# An antibody against sarcosine oxidase subunit gamma, side chain by side chain

The surface covered by this antibody Fv was a stretch of β-strands and adjoining loops on the gamma subunit of a bacterial sarcosine oxidase. It offered a hydrophobic patch of isoleucine and leucine, a lysine nearby, and a loop carrying serine, glutamine and proline. All structures here were modelled, so read every effect on binding as a prediction rather than a measurement.

Target sequence: MANVKMHEIVKMRHGVENILISDLVAENESNVQIAHKPFLSKLLTKGIHWDSKIENAIQNRFGVLPERGRAVSNNSWTAISWGGSEYLMINTNTPSVLKGLDDHKQSGEDGIIMVDVSSAYECFSISGTAAIDLIKTCCFLDVDDPSFSINSVATCRLGSFRIVMHKISQPALFDFYVERSLAIPFVRYLAVNGYPFKVSYSKS

Starting antibody: VH: QVQLQESGAGLVKPSETLSLTCGVAGGSINNQFLSWIRQPPGKGLEWIGEIYYTGYTNYNPSLKSRVTISVDTSKSQFSLKLSSVTAADTAVYYCARASSNNYSDPALGYWGQGTLVTVSS VL: DIQMTQSPSILSASVGDRVTITCRASQSISKYLAWYQQKPGKAPTLVIYDATKLQSGVPSRFSGTESGTEFTLTISSLQPDDFATYYCQQLDYPPYTFGQGTKLEIK

Computed backbone of the complex, before any changes:
């Protein structure tokens, strides 16, 4: 039986999903911690043509340019290599200021599209002494390989979910980006597969 | 301009628990690593541990059995508890935050003023 | 644990001198190294991050280099305000250990 007070669970009961998550998560010690990271300001940038100068545009506009499969930051922005000619730009300081970037979308001279995707993706932080074990159960990517270091980024599949994974810190702190419509099923998938390790879940 | 301030008792008896709180003003602690560092008088810096705002912690193995770091995001505060203290734990204790508002640069750009904690009977 | 060995322990120099402080990691830490300056009675302040990058507000006379597991902090023309104790810190893998410190004194 969960150690969360049962009357609090009952007071908040508005659907099977809350009950299912509660049944799958540990109340005490956990070896995998899942934390929702809401309210990230996210801007997806991509080239229109094969010869678009996306790297120059990212460098000029944001002051950062990651190598393939990496993330890099300055004081204002984190740039995540998103695959192909695409970059996800994150700014946690000013989630609402991205509206001004829409004014540049039709310049044409850069060959670049910039789209506010803040509400299109959710981010979950995965950590704990068994975080790597959980990831390896669900994915073929060897996330404890020394080449998968701080700020390594990979697109991978965990079960049926296509996600982008960003290693934040040693030994095992990862951010997972998943499409918003798949966020709840994704968290459940992690909780089910993480059951042997004892999973906790928190919202910020 | 981010500002950090340590608070807590400056005198602790041997075998008791040292307890400090760091308040963070002028900036969010979201997406941040928050650290405790200590410096015995006339000695070098010793990393105690860190906490991510989600509750993820790393501790110095030499102190791990005695140290607990916690965070309260609603109050923009994080804390240090060090149990079973001895005279060797007398030091200036600093709280610190990573210089970047993002995930990728753990260097400590923001430091509190430090608070001396003396362990004495 | 990654050990950080700093040298020299004490460095005597005059205003205008070029000085170099060295920090050696016991294993590869890539670029994940920071340098801090600490004046007596004060908290440390960040000087260099990512081994070579200058923190905002730090004078351009400070620079950092890396070569394998050896890292240096160089002050090209020493000013009176630069006499302090300097620490390196590795940031590759916890515990995020500091070097023992280098005291830079007036000759």
């Amino acid at each position: 039986m969960a150690n969360v007070k049962m009357h609090e669970i009952v007071k908040m009961r508005h659907g099977v999903e809350n009950i299912l998550i509660s049944d799958l998560v540990a109340e005490n010690e956990s070896n995998v911690q899942i934390a929702h990271k809401p309210f990230l300001s996210k801007l997806l940038t991509k080239g229109i043509h094969w010869d678009s100068k996306i790297e120059n545009a990212i460098q000029n506009r944001f002051g950062v340019l990651p190598e393939r499969g990496r993330a890099v930051s300055n004081n204002s922005w984190t740039a995540i290599s998103w695959g192909g000619s695409e970059y996800l730009m994150i700014n946690t300081n000013t989630p609402s200021v991205l509206k001004g970037l829409d004014d540049h979308k039709q310049s044409g001279e850069d060959g670049i599209i910039m789209v506010d995707v803040s509400s299109a993706y959710e981010c979950f932080s995965i950590s704990g002494t068994a975080a790597i074990d959980l990831i390896k159960t669900c994915c073929f990517l060897d996330v404890d390989d020394p080449s998968f270091s701080i700020n390594s980024v990979a697109t991978c599949r965990l079960g049926s979910f296509r996600i982008v994974m960003h290693k934040i810190s040693q030994p095992a702190l990862f951010d997972f980006y998943v499409e918003r419509s798949l966020a709840i099923p994704f968290v459940r998938y992690l909780a089910v597969n993480g059951y042997p390790f004892k999973v906790s879940y928190s919202k910020s | 301009q981010v500002q950090l301030q340590e608070s807590g008792a400056g005198l602790v008896k041997p075998s008791e628990t040292l307890s400090l709180t760091c308040g963070v003003a002028g900036g969010s602690i979201n997406n941040q690593f928050l650290s405790w560092i200590r410096q015995p008088p006339g000695k070098g810096l010793e990393w105690i541990g860190e906490i991510y705002y989600t509750g993820y912690t790393n501790y110095n193995p030499s102190l791990k059995s005695r140290v607990t770091i916690s965070v309260d995001t609603s109050k923009s505060q994080f804390s240090l508890k060090l149990s079973s203290v001895t005279a060797a734990d007398t030091a200036v204790y600093y709280c610190a935050r990573a210089s970047s508002n993002n995930y990728s640069d753990p260097a400590l750009g923001y430091w509190g003023q430090g608070t001396l904690v003396t362990v004495s009977s | 644990d990654i050990q950080m060995t700093q040298s020299p322990s004490i460095l005597s120099a005059s205003v205008g001198d070029r000085v170099t402080i060295t920090c050696r990691a016991s294993q590869s830490i890539s670029k994940y190294l920071a340098w801090y300056q600490q004046k007596p009675g004060k908290a440390p302040t960040l000087v260099i991050y990512d081994a070579t990058k200058l923190q905002s507000g730090v004078p351009s006379r400070f620079s950092g280099t890396e070569s394998g597991t050896e890292f240096t902090l160089t002050i090209s023309s020493l000013q009176p305000d630069d006499f302090a104790t300097y620490y390196c810190q590795q940031l590759d893998y916890p515990p995020y250990t500091f070097g023992q410190g280098t005291k830079l004194e007036i000759k």

Residues are numbered sequentially along each chain, and antibody residues are marked VH or VL. Each mutant was made from and compared with the best design so far, called the parent.

## CDR-H2 and the surface from Lys37 to Leu173

Arginine in place of VH Tyr52 gave a far poorer predicted binder. The tyrosine had hydrogen-bonded to target Lys37 and rested against target Leu173. The mutant could not be placed reliably, so the explanation is an inference: arginine removed an aromatic ring from a hydrophobic neighbour and would have brought a positive charge close to the lysine.

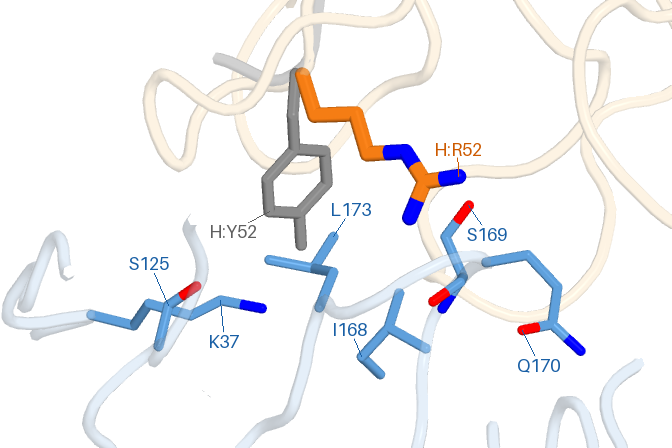
Arginine in place of VH Tyr52, overlaid on the parent's pose near target Lys37 and Leu173, with the old side chain gray, the new one orange and target residues blue. Each close-up shows one of several predicted models, with close polar atoms joined by dashes; the description keeps to bonds found in a majority of the models.

With leucine in place of VH Tyr56, predicted affinity decreased sharply. This tyrosine had lain against target Ser127, Ala172 and Leu173 while hydrogen-bonding to the backbone of target Gln170. No dependable binding mode emerged for the mutant. Leucine is hydrophobic, but it lacks the flat ring and the hydroxyl, and either loss may have mattered.

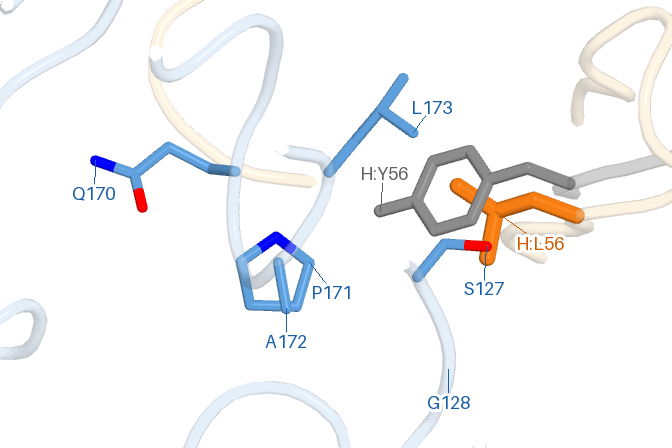
Leucine in place of VH Tyr56, with target Ser127, Gln170, Ala172 and Leu173.

Valine in place of VH Tyr56 ranked far worse than the parent. Its position on the target was uncertain, but such a short, branched side chain probably could not span the surface from target Ser127 to Leu173, and it had no polar group to offer the Gln170 backbone.

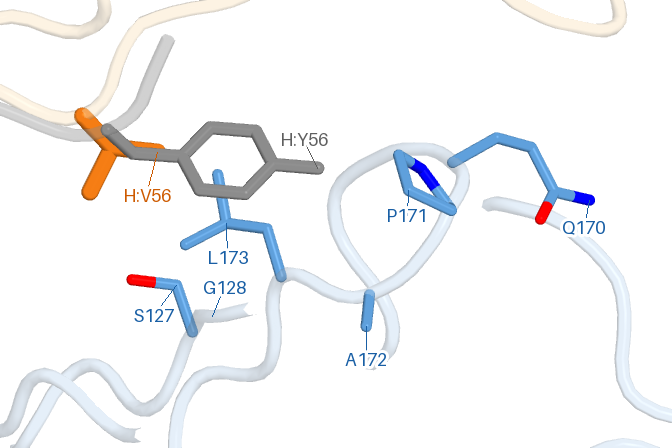
Valine in place of VH Tyr56, beside target Ser127 and residues Gln170 to Leu173.

The next mutant combined serine in place of VH Tyr53, tryptophan in place of VH Thr54 and threonine in place of VH Tyr56. It came out far behind in the prediction. In the parent, VH Tyr53 had leaned on target Lys37 and VH Thr54 on target Ala35, while VH Tyr56 reached target Gln170. The new contacts could not be established. Losing VH Tyr56 might have been enough, given its single mutants, but the three effects could not be separated.

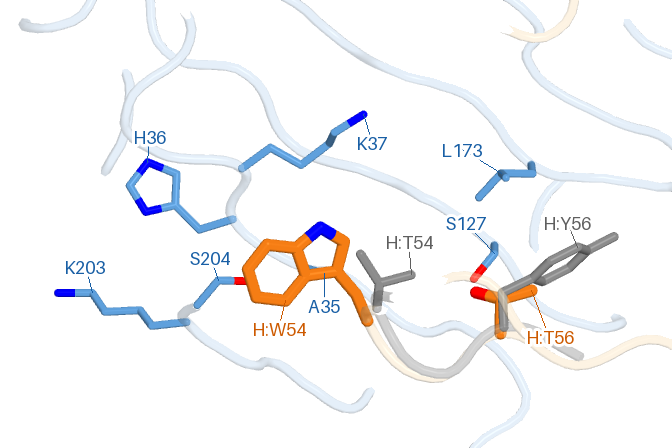
Threonine in place of VH Tyr56 and tryptophan in place of VH Thr54, overlaid on the parent's pose near target Ala35, Lys37, Ser127 and Leu173.

Tryptophan in place of VH Tyr56 made the modelled interaction much weaker. It left no trustworthy complex to inspect, but an aromatic ring was evidently not sufficient. Tryptophan is bulkier than tyrosine and holds its hydrogen-bond donor elsewhere. Together, the replacements suggested that this site favoured tyrosine's particular shape, with a hydroxyl positioned to reach the backbone of target Gln170.

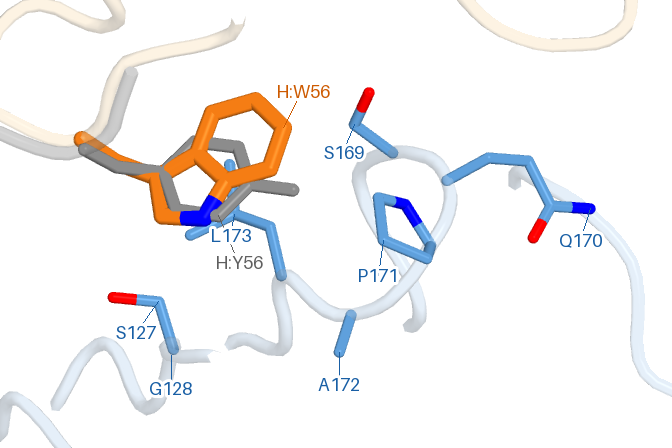
Tryptophan in place of VH Tyr56, with target Ser127 and residues Ser169 to Leu173.

Glutamine in place of VH Tyr53 brought a large decrease in predicted affinity. The tyrosine had lain against target Lys37, whose long hydrocarbon stem suits an aromatic face. Where glutamine would sit remained unclear, though a flexible amide plausibly made a poor substitute for that flat surface.

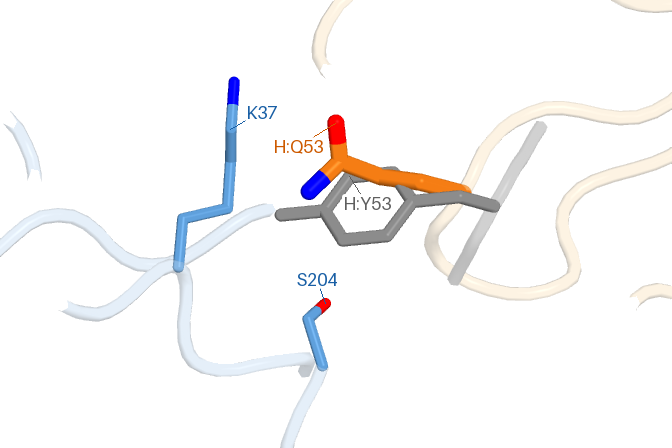
Glutamine in place of VH Tyr53, near target Lys37 and Ser204.

## Around the target's Gln170 loop

A mutant with tyrosine in place of VL Pro94 ranked far worse. This CDR-L3 proline had nestled against target Gln170, and the mutant had no well-defined placement. The larger ring may have crowded the target loop, or CDR-L3 may have depended on proline's backbone constraint.

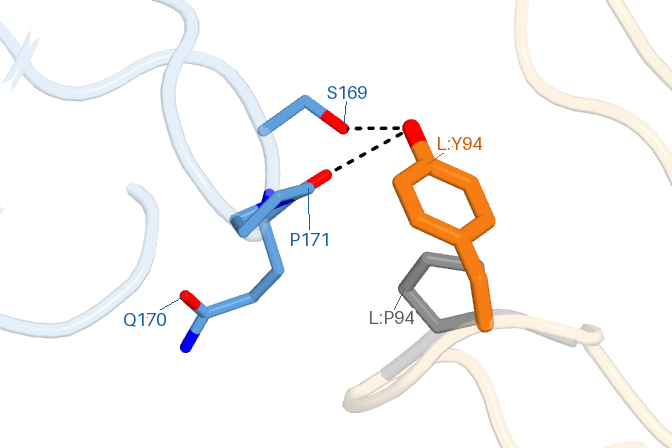
Tyrosine in place of VL Pro94, beside target Ser169, Gln170 and Pro171.

Methionine in place of VH Asn31, valine in place of VH Tyr103 and glutamine in place of VL Tyr93 together produced a much poorer predicted binder. VH Asn31 had hydrogen-bonded to target Lys37, VH Tyr103 had covered target Thr78, His166 and Ile168, and VL Tyr93 had met target Gln170 and Pro171. The mutant gave up polar and aromatic groups across the interface at once. Its geometry was unreliable, and no single mutation could be blamed.

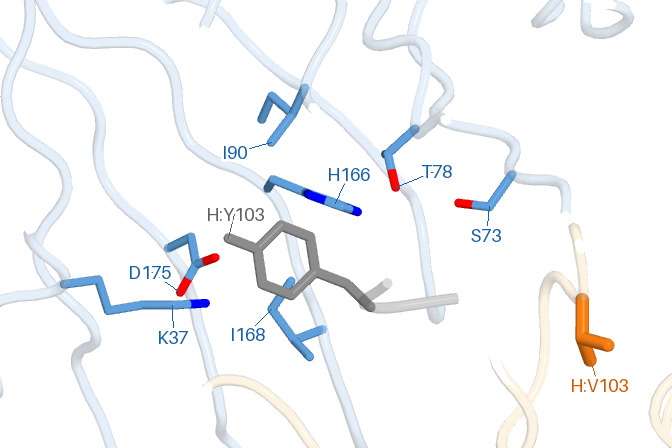
Valine in place of VH Tyr103, overlaid on the parent's pose with target Thr78, His166 and Ile168.

The modelled interaction became far weaker with glycine in place of VH Asn58. The asparagine had hydrogen-bonded to the backbone of target Gln170. Glycine has no side chain to do that job and may also have loosened CDR-H2, although the modelled complex was too uncertain to confirm either idea.

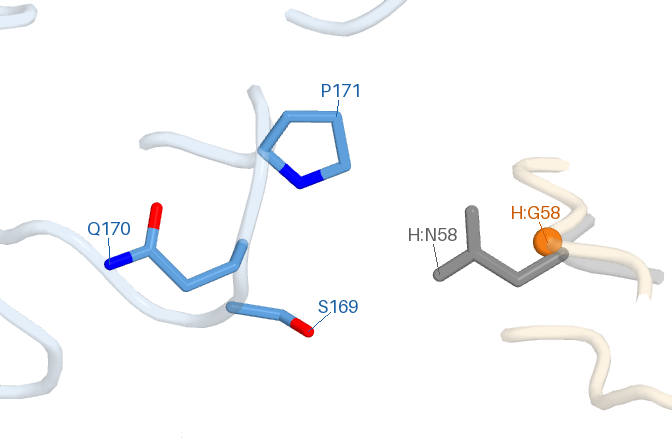
Glycine in place of VH Asn58, near target Ser169, Gln170 and Pro171.

Serine in place of VL Pro94 came out behind in the prediction, though less severely than tyrosine had. The serine made no lasting contact where proline had met target Gln170, and the hydrogen bond from VH Asn58 to that residue's backbone disappeared too. Since small and large replacements both lost ground, proline's compact rigidity probably helped organise this corner. The starting design remained the parent.

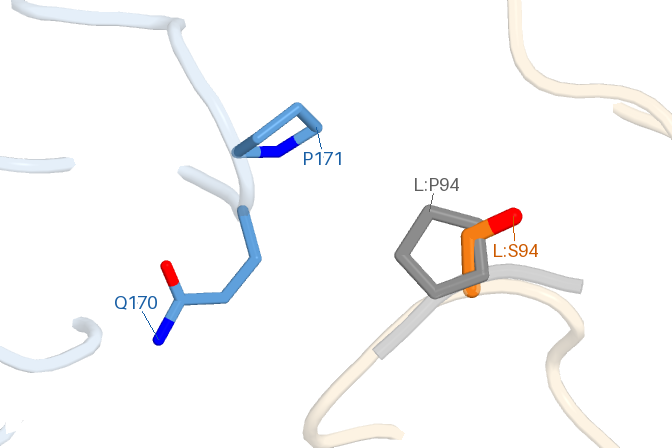
Serine in place of VL Pro94, with target Gln170 and Pro171.

## CDR-H3 and the edge of the interface

With glutamine in place of VH Ser99, asparagine in place of VH Ser100 and lysine in place of VL Ser30, predicted affinity increased. VH position 99 had no persistent target contact before or after. VH Ser100 had grazed target Asn74, whereas the asparagine brushed Ser73, Asn74 and Asn75. VL Lys30 just reached target Pro146 and Ser149, where the serine had made no stable contact. These faint contacts neither explained the gain nor singled out a mutation. All three were carried into the new parent.

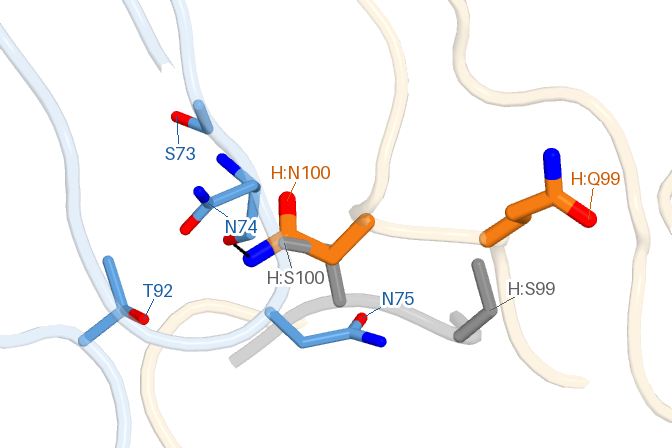
Asparagine in place of VH Ser100 and glutamine in place of VH Ser99, near target Ser73, Asn74 and Asn75.

Alanine in place of VH Asp105 left predicted affinity essentially unchanged. The aspartate had no consistent partner on the target, and alanine only skimmed target Ile150, suggesting that the negative charge mattered little here. The parent kept its aspartate.

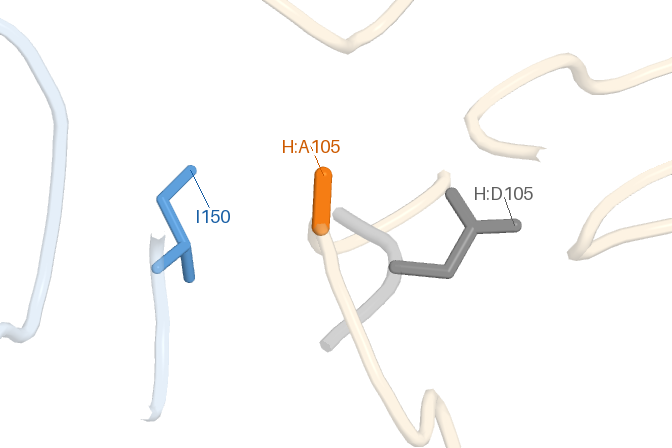
Alanine in place of VH Asp105, beside target Ile150.

Arginine in place of VH Pro106 ranked better. Proline had not engaged the target in any sustained way, but arginine hydrogen-bonded to target Ser169. Its long side chain, tipped with hydrogen-bond donors, probably bridged a gap that proline could not. This mutant became the parent.

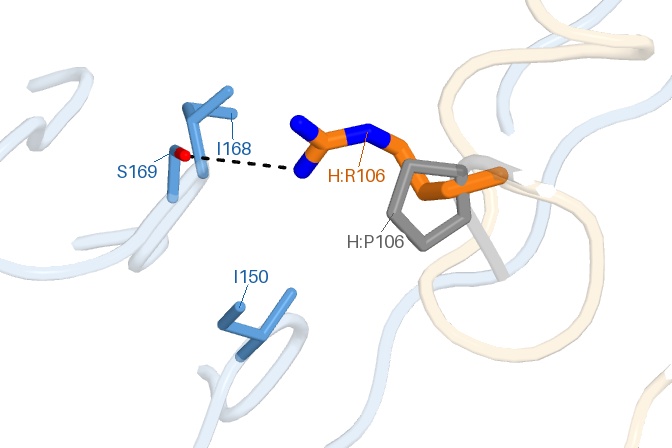
Arginine in place of VH Pro106, with target Ile150, Ile168 and Ser169.

Threonine in place of VH Asn100 made the modelled interaction stronger. In the current parent, the asparagine had settled against target Asn74, while threonine merely grazed target Asn75. The gains appeared elsewhere: VH Asn102 formed a hydrogen bond to target Asn151, and VH Tyr103 recovered the packing against target His166 and Ile168 seen in the starting design. The β-branched threonine may have acted indirectly, favouring a CDR-H3 shape that presented its neighbours better. The mutation was kept.

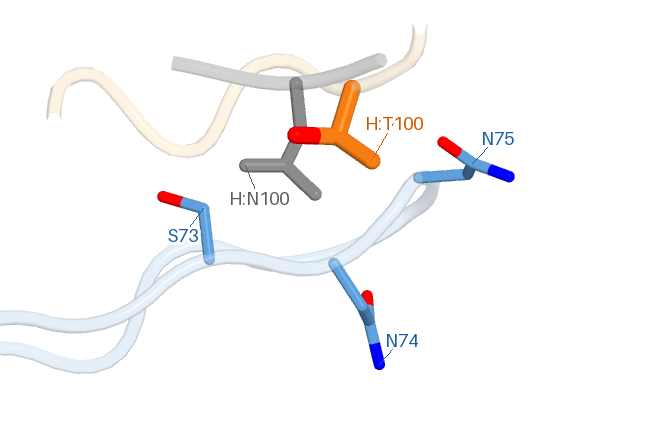
Threonine in place of VH Asn100, near target Ser73, Asn74 and Asn75.

## The whole interface

That mutant was the best design overall and ranked far better than the start. It carried glutamine in place of VH Ser99, threonine in place of VH Ser100, arginine in place of VH Pro106 and lysine in place of VL Ser30, and its complex was modelled with confidence.

Final antibody: VH: QVQLQESGAGLVKPSETLSLTCGVAGGSINNQFLSWIRQPPGKGLEWIGEIYYTGYTNYNPSLKSRVTISVDTSKSQFSLKLSSVTAADTAVYYCARAQTNNYSDRALGYWGQGTLVTVSS VL: DIQMTQSPSILSASVGDRVTITCRASQSIKKYLAWYQQKPGKAPTLVIYDATKLQSGVPSRFSGTESGTEFTLTISSLQPDDFATYYCQQLDYPPYTFGQGTKLEIK

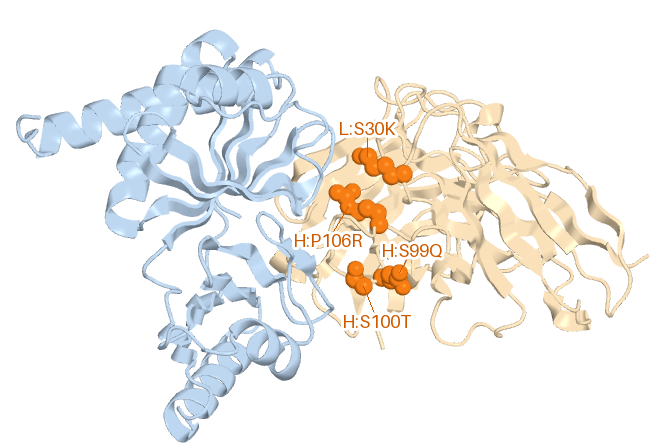
The whole final complex, with the target pale blue, the antibody pale orange and the side chains that differ from the start as orange spheres.

The predictions favoured tyrosines in CDR-H2. VH Tyr52 hydrogen-bonded to target Lys37 while covering Ile168 and Leu173, VH Tyr53 lay against the same lysine, and VH Tyr56 combined packing on target Ser127 and Leu173 with a bond to the Gln170 backbone. Target Gln170 was also best served by the amide of VH Asn58 and the compact ring of VL Pro94. VH Asn31, VH Tyr103 and VL Tyr93 appeared important as a group, while VH Phe33 contacted target Ile168 and Ser169 but was never varied.

Around that core, the predictions favoured a long hydrogen-bond donor at VH 106 to reach target Ser169, and a small threonine at VH 100, which seemed to help the rest of CDR-H3 settle. The changes to avoid were a positive charge at VH 52 beside target Lys37, aliphatic or oversized side chains at VH 56, and loss of the ring at VH 53, the amide at VH 58 or the proline at VL 94. On this surface, predicted affinity rose when the established contacts were preserved and lightly engaged positions were changed.